Side chains at the interface of a minibinder and a DUF4265 protein

The starting design was a 70-residue minibinder that laid its first helix across the strands of a DUF4265 domain-containing protein from Alteromonadales. All structures and binding calls here came from structure prediction, and none was measured.

Target: MSEENLTKIHLDLPRNEEVGGESFWAEDLGENLYRMRNTPFHAYGINFYDIVLAKPESDDLKPSILKVHEYCGHKTLRVIFLNQASAQERASLLSQLNQFKAYHENADGTLFAIDVEPEGDYGEVCNWLYRWENEGILSYETCEAREGLGFDGE

Starting binder: MALSRRDRFAVLVSAQLAAAAGRDVVLLELPDVEPEPFDVDGVRVTPVFRNEAGNPVFRLEPTEEWRRLR

Structure prediction before any mutation:
């Protein structure tokens, strides 16, 4: 087991009045570089294992992400469940995606984030999510950067 | 015109977060959406104003149906 020396880093989310920012666990790589060690629930254009540049706005604050330094090939999807099921049943459903090297994280039993490894079958993950969406079980989104800026247009 | 996947998802997540916090109403900026009322899976969405960037801002109201389905 590798227990990393993880620290919290932060990203402001200016377009969402319900979520002013999002914090992430990350490995400190030195020189203000950090490797993402959890899958974003709200941010766009940043994925698990990506390396970001982040600096604190003052000495006692968490580093704030300024940009993606290196994309490492992971992709992110997010799911919000619409059905009347337990969090365990919802997680069990999403665990079927493990066959495509896609692994979920649970935010609150209703919102989940999905990390797809670079070797994973992102297309099949999308096909399965689309089918479940058509069945009324959930809604999903893809999380690529909008307009090529890496932070939803920033 | 159909709501984009990303905009539909933003509505649903914002409604979920507001409901979890015990709030009845939340505001959400949807830049590429016509300022007209619509519904998303039990969330009533109504235009309220345009912000300084000129983008429409909507009020999201989770309905009783939304809460019963959760």
């Amino acid at each position: 087991m590798s227990e990393e020396n993880l620290t919290k880093i932060h990203l402001d989310l200016p377009r969402n009045e319900e979520v002013g920012g999002e914090s992430f666990w990350a490995e400190d790589l030195g020189e203000n570089l950090y490797r993402m060690r959890n899958t974003p629930f709200h941010a766009y254009g940043i994925n698990f294992y990506d390396i970001v540049l982040a600096k604190p706005e003052s000495d006692d604050l968490k580093p704030s992400i300024l940009k993606v330094h290196e994309y490492c090939g992971h992709k992110t999807l997010r799911v919000i469940f619409l059905n009347q099921a337990s969090a365990q049943e919802r997680a069990s459903l999403l665990s079927q995606l493990n066959q495509f090297k896609a692994y979920h994280e649970n935010a609150d039993g209703t919102l989940f984030a999905i990390d797809v490894e670079p070797e994973g079958d992102y297309g099949e993950v999308c096909n399965w999510l689309y089918r479940w969406e058509n069945e009324g079980i959930l809604s999903y989104e893809t999380c690529e950067a909008r307009e090529g800026l890496g932070f939803d247009g920033e | 015109m159909a709501l984009s996947r990303r905009d539909r998802f933003a509505v649903l997540v914002s409604a979920q977060l507001a409901a979890a916090a015990g709030r009845d109403v939340v505001l959400l900026e949807l830049p590429d959406v016509e300022p007209e009322p619509f519904d998303v899976d039990g969330v009533r969405v109504t235009p309220v104003f345009r912000n300084e960037a000129g983008n429409p801002v909507f009020r999201l109201e989770p309905t009783e149906e939304w809460r019963r389905l959760r």

On that helix, R5 formed a salt bridge with target E133, hydrogen-bonded to the backbone of Y140 and rested against Y140 and E141. Binder R6 bonded to the backbone of target T142 and E144. Binder F9 lay among target R78, V79, I80, L111 and S139 to E141, with the binder's L12 and Q16 also on I80. Binder L17, R23 and V26 met target E18. Each candidate was made from the running best and compared with it.

The first candidate, R5L/V13A/L69M, was predicted to destabilize the complex severely, and no reliable pose emerged. Leucine could supply neither the charge nor the side-chain hydrogen bonds that R5 had offered target E133 and Y140. That was the likeliest cause, since binder V13 and L69 had only grazed the target, but the edits were not tested apart.

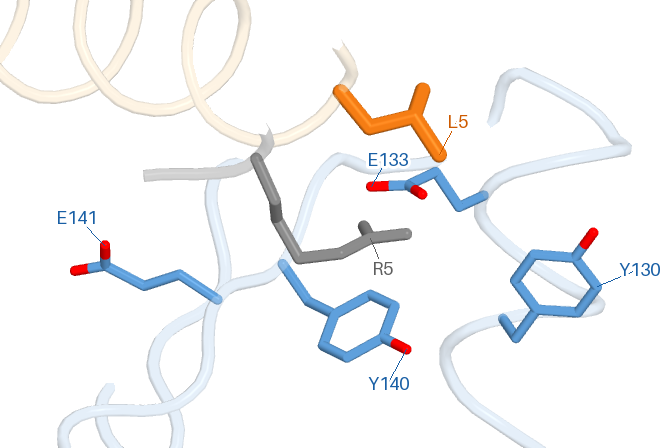
R5L near target E133, Y140 and E141, with the old side chain gray, the new one orange and target residues blue. Dashes in these pictures mark polar contacts in a single prediction; the description keeps to bonds found in a majority of the models.

With F9Y/A18Y/E29D, predicted affinity fell steeply and the binder's placement became uncertain. Binder A18 and E29 had been marginal to the interface, whereas F9 sat in its middle. Tyrosine adds a hydroxyl to the ring, which may have lacked room or a bonding partner in the site lined by target I80 and L111.

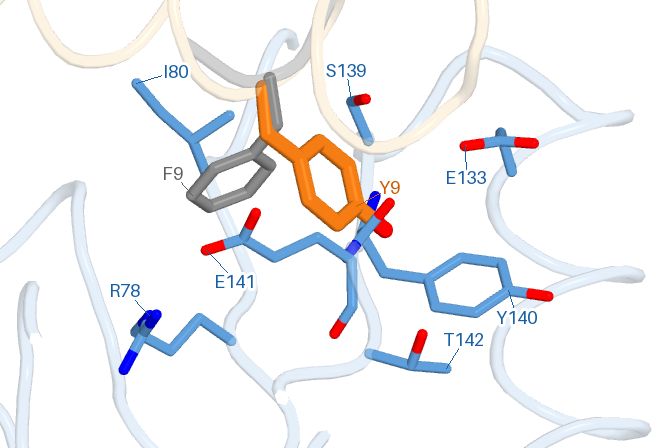
F9Y overlaid on the earlier pose, among target R78, I80 and S139 to T142.

R5N/E29R/R70N was expected to reduce affinity greatly, again without a dependable pose. Asparagine is polar but short and neutral, so it could not reproduce the salt bridge from R5 to target E133. The other edits replaced residues that had merely brushed target R15 and T110.

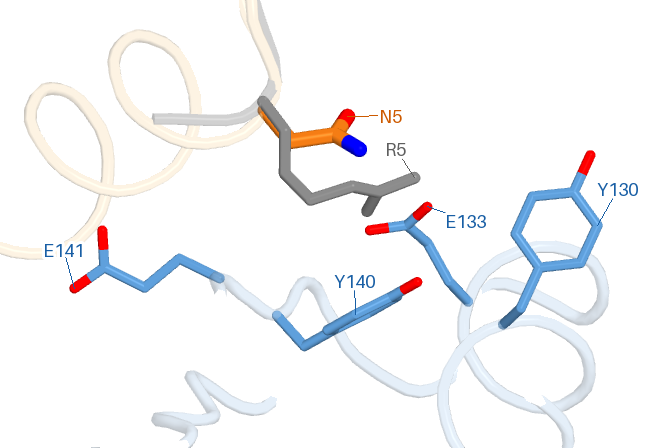
R5N overlaid on the earlier pose, near target E133, Y140 and E141.

L12I/Q16P/L17R was predicted to diminish binding. Binder I12 kept target I80 but lost L82, and P16 gave up the glutamine's contacts with I80 and T110. Proline also lacks the amide hydrogen that a helix uses, so it may have distorted this stretch. Binder R17 still lay against target E18 and V13 settled onto I80, but the salt bridge from R23 to E18 disappeared.

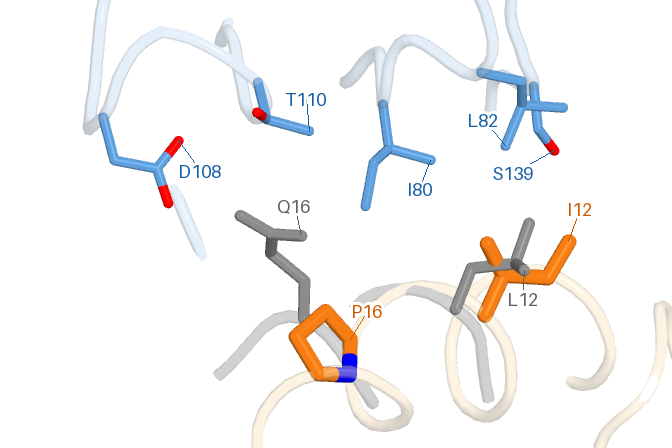
L12I and Q16P beside target I80, L82 and T110.

For A2R/A20E/D41E, predicted affinity rose, and the candidate became the running best. In a binder loop, E41 now rested on target L82, which the shorter aspartate had hardly reached. On the first helix, E20 gained contact with target D108, although this brought like charges together, and R2 made no lasting contact. The added packing may have outweighed the repulsion, but no single edit could be credited.

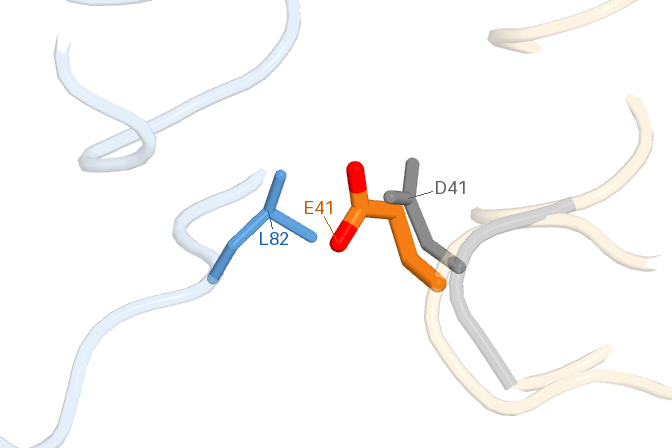
D41E beside target L82.

F49Y/E52A/L69A left predicted affinity essentially unchanged and was not kept. Binder positions 49 and 52 stayed clear of the target. On the second helix, A69 gave up most of the leucine's contact with target Q84, while R6 gained contact with target R146. The large side chain at 69 therefore seemed dispensable.

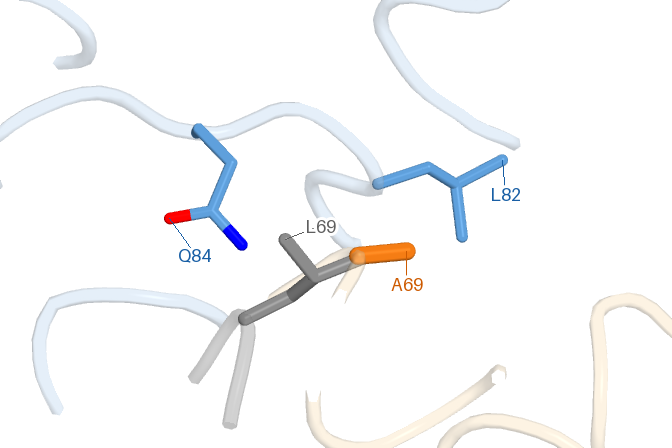
L69A near target L82 and Q84.

L3F/R5Q/L69F was predicted to diminish binding sharply. Binder Q5 still hydrogen-bonded to target E133 and the Y140 backbone, but the salt bridge and the packing against Y140 and E141 were gone. Binder F3 made no stable contact, F69 lay on target Q84 as leucine had, and Q16 slipped off target I80. The comparison suggested that hydrogen bonds alone could not replace arginine at position 5.

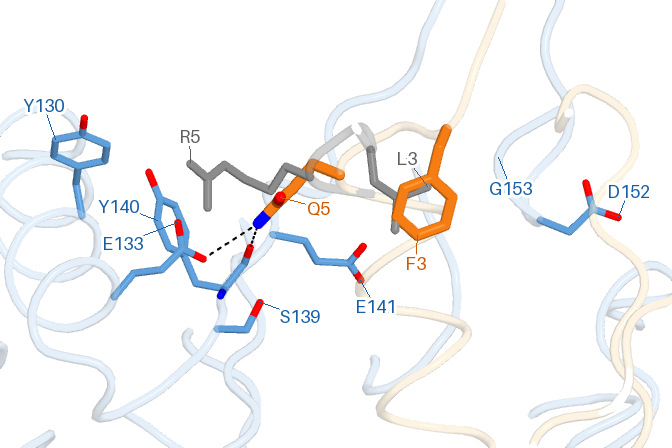
R5Q and L3F, with target E133, Y140, E141 and D152.

S14K/Q16E/L69Q was expected to reduce affinity by a wide margin and gave no trustworthy pose. In the running best, Q16 had lain on target I80 and T110 and hydrogen-bonded to D108. Glutamate has nearly the same shape but trades the amide donor for a negative charge, probably a poor neighbor for that aspartate. The edits near target E18 and Q84 may also have contributed.

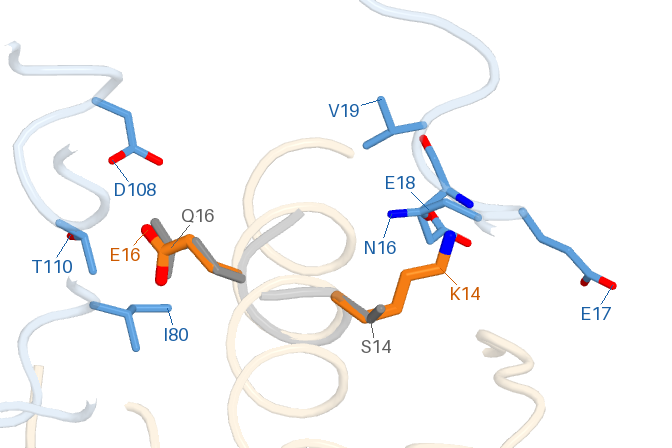
Q16E and S14K overlaid on the earlier pose, near target E18, I80, D108 and T110.

L3K/S4R/R68Y was predicted to destabilize the complex greatly, leaving the pose unresolved. Binder L3 and S4 had made no regular contact, and R68 had only skimmed target Q84, so lost contacts did not explain the result. Serine often caps the start of a helix, and replacing S4 might have unsettled the turn carrying R5 and R6.

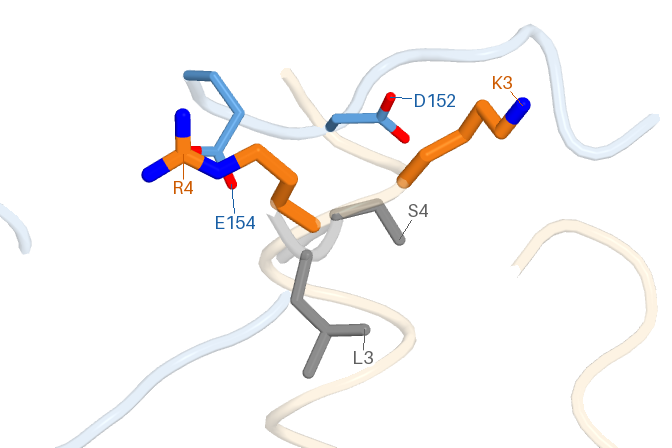
S4R and L3K overlaid on the earlier pose, near target D152 and E154.

V25S/V26S/L69A was predicted to boost binding and was carried forward. On the binder's first strand, S26 kept the valine's contact with target E18 and added a hydrogen bond, while S25 came within touching distance. Binder L27 gained a backbone hydrogen bond to target E17, and L28 met target N16. Small hydroxyl side chains plausibly suited this acidic loop. A69 again drew back from target Q84, and since that edit had appeared in a neutral candidate, the serines were the likelier source of the gain.

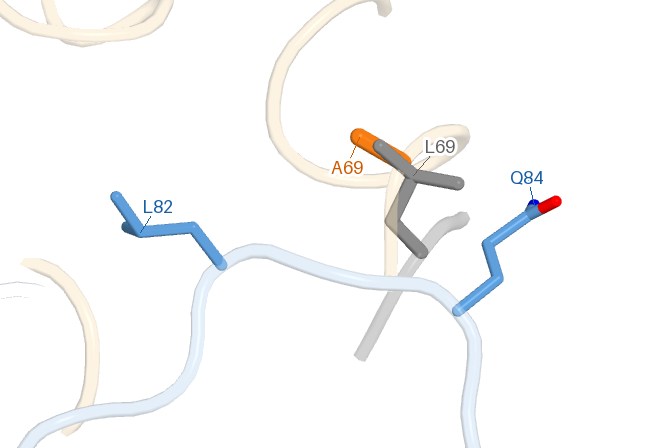
L69A with target L82 and Q84.

F49Y/P62R/R67Y was expected to enhance affinity, and it became the new running best. None of these binder positions had a persistent target contact before or after. The hydrogen bonds from S26 to target E18 and from R70 to the backbone of target F81 even disappeared. The contacts did not account for the gain, which might have arisen within the binder's own fold.

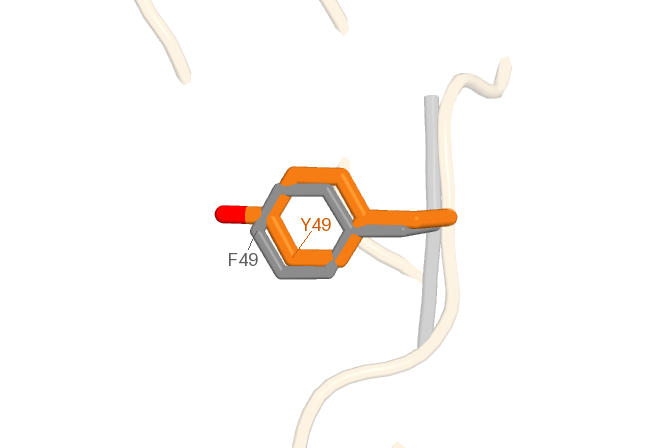
F49Y, with no target residue close enough to be drawn.

Predicted affinity fell drastically with R5K/F38A/L60F, and no credible pose remained. Lysine keeps the positive charge but lacks the flat guanidinium group with which R5 had engaged both target E133 and the Y140 backbone. Binder F38 and L60 lay on strands away from the target, where changes in size could have disturbed the fold instead.

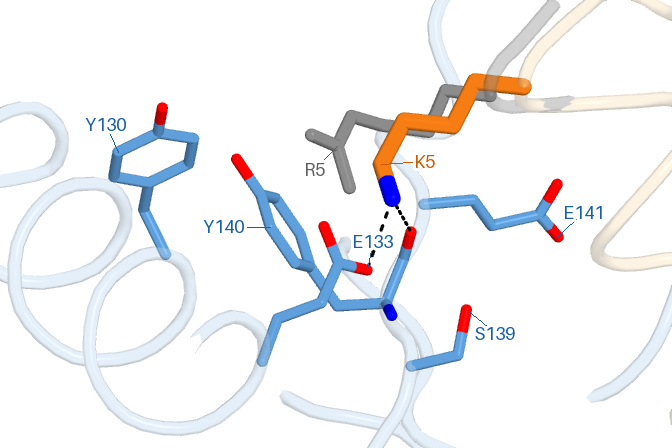
R5K near target E133, S139, Y140 and E141.

L17M/A69V/R70E was predicted to diminish binding substantially. Binder M17 kept target E18 and added V19. At the binder's tail, however, E70 lay on target S86 where arginine had lain on L82, and V69 faintly touched target D108, which binder E20 no longer packed against. A displaced tail, perhaps following the charge reversal, may have cost more than methionine gained.

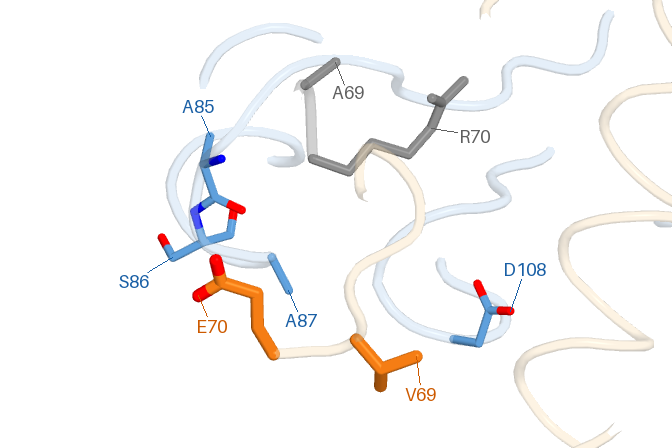
A69V and R70E near target S86 and D108, with the old binder overlaid on the new pose.

R5K/E20R/E61R was predicted to destabilize the complex heavily, and the binder found no definite placement. Arginine at 20 might have paired well with target D108, and binder E61 had been out of contact. The candidate shared R5K with an earlier large loss, strengthening the inference that position 5 needed arginine's shape as well as its charge.

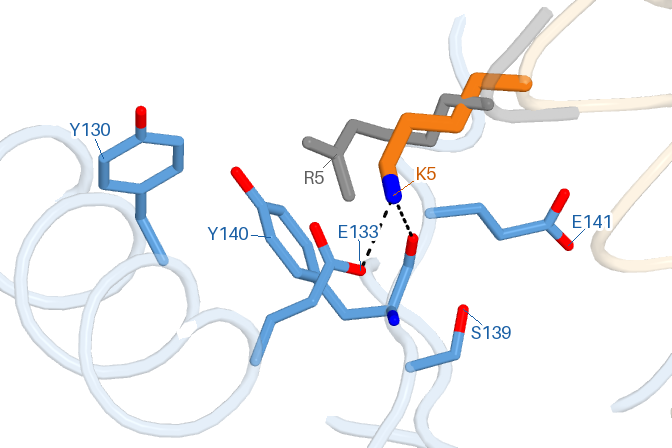
R5K with target Y130, E133, Y140 and E141.

For R8K/F9Y/R68K, predicted affinity dropped steeply, with no convincing pose. Both lysine edits conserved charge: R8 had only brushed target L82 and S139, and R68 had bonded to target Q84 through its backbone. With such mild companions, the extra hydroxyl at position 9 again looked responsible.

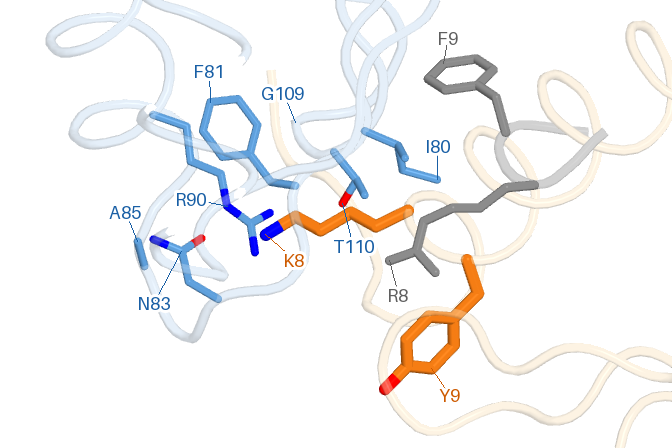
F9Y and R8K overlaid on the earlier pose, with target I80, F81, N83 and T110.

R5K/F9M/Q16D was expected to reduce affinity severely, and its pose could not be established. It altered the binder's partner for target E133, swapped the ring on I80 and L111 for a flexible chain, and put a short acid where Q16 had met I80 and T110. Any of these could have been enough.

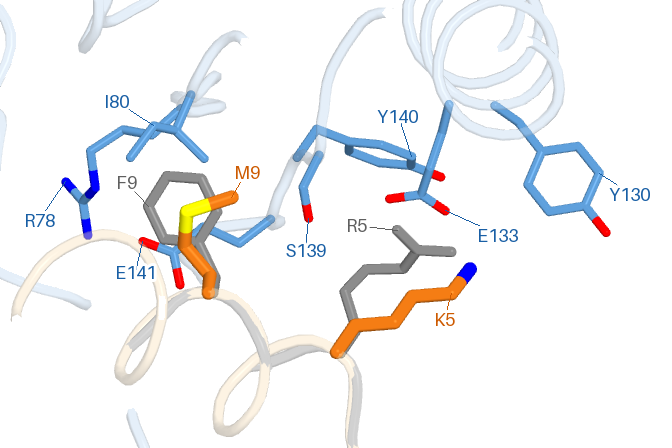
F9M and R5K overlaid on the earlier pose, near target R78, I80, E133 and Y140.

V13L/S26N/A69T was predicted to diminish binding greatly, without a settled pose. All three original residues had touched the target only lightly, so the contacts offered no clear explanation. Binder V13 faced target H42, I80 and L111, where leucine may have been too bulky, though alanine there had also accompanied a large loss.

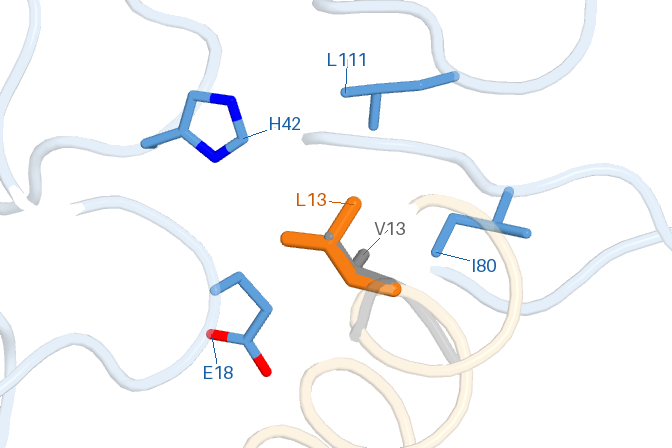
V13L facing target H42, I80 and L111.

With F9I/E29Y/R70H, predicted affinity fell sharply and the pose was again indeterminate. Tyrosine removed the like-charge pairing of binder E29 with target E17, and histidine replaced the arginine on target L82. Isoleucine at 9 is hydrophobic but shorter and branched, and probably could not cover the surface from target R78 to E141 as the ring had.

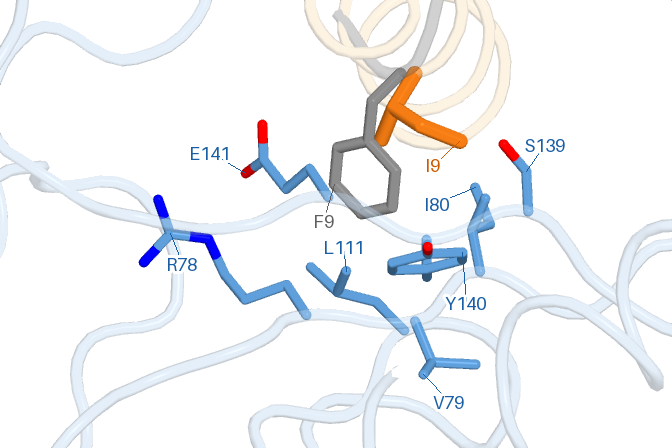
F9I overlaid on the earlier pose, among target R78, I80, L111 and Y140.

The best design overall combined A2R/A20E/D41E, V25S/V26S/L69A and F49Y/P62R/R67Y. Its predicted affinity was far above the start's, and its interface was modelled with confidence. It kept the original contacts of the first helix, and binder R6 now also formed a salt bridge with target E144.

Final binder: MRLSRRDRFAVLVSAQLAAEAGRDSSLLELPDVEPEPFDVEGVRVTPVYRNEAGNPVFRLERTEEWYRAR

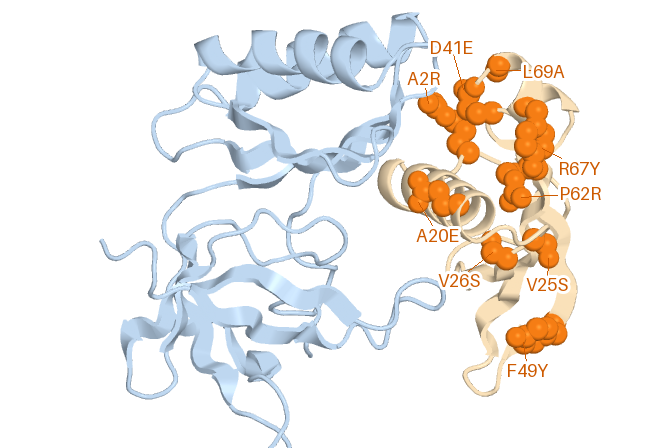
The final complex, with the target pale blue, the binder pale orange and side chains that differ from the start as orange spheres.

For this target, the predictions favored a helix carrying arginine at 5 for target E133 and the Y140 backbone, and phenylalanine at 9 for the site around target I80 and L111. Leucine at 12 and a neutral glutamine at 16 continued the contact along I80. Binder R6, never edited, held the target backbone at T142 and E144, while L17 and R23 met target E18. Gains came outside this core, in candidates that included glutamate at 41 near target L82 and serines at 25 and 26 near E18.

The predictions disfavored every replacement tried at 5 and 9, even lysine and tyrosine, along with acids or proline at 16. Changes to V13 or R70 also appeared only in losses. Because the edits always came in groups, these preferences remained inferences, firmest where the same position recurred with different companions.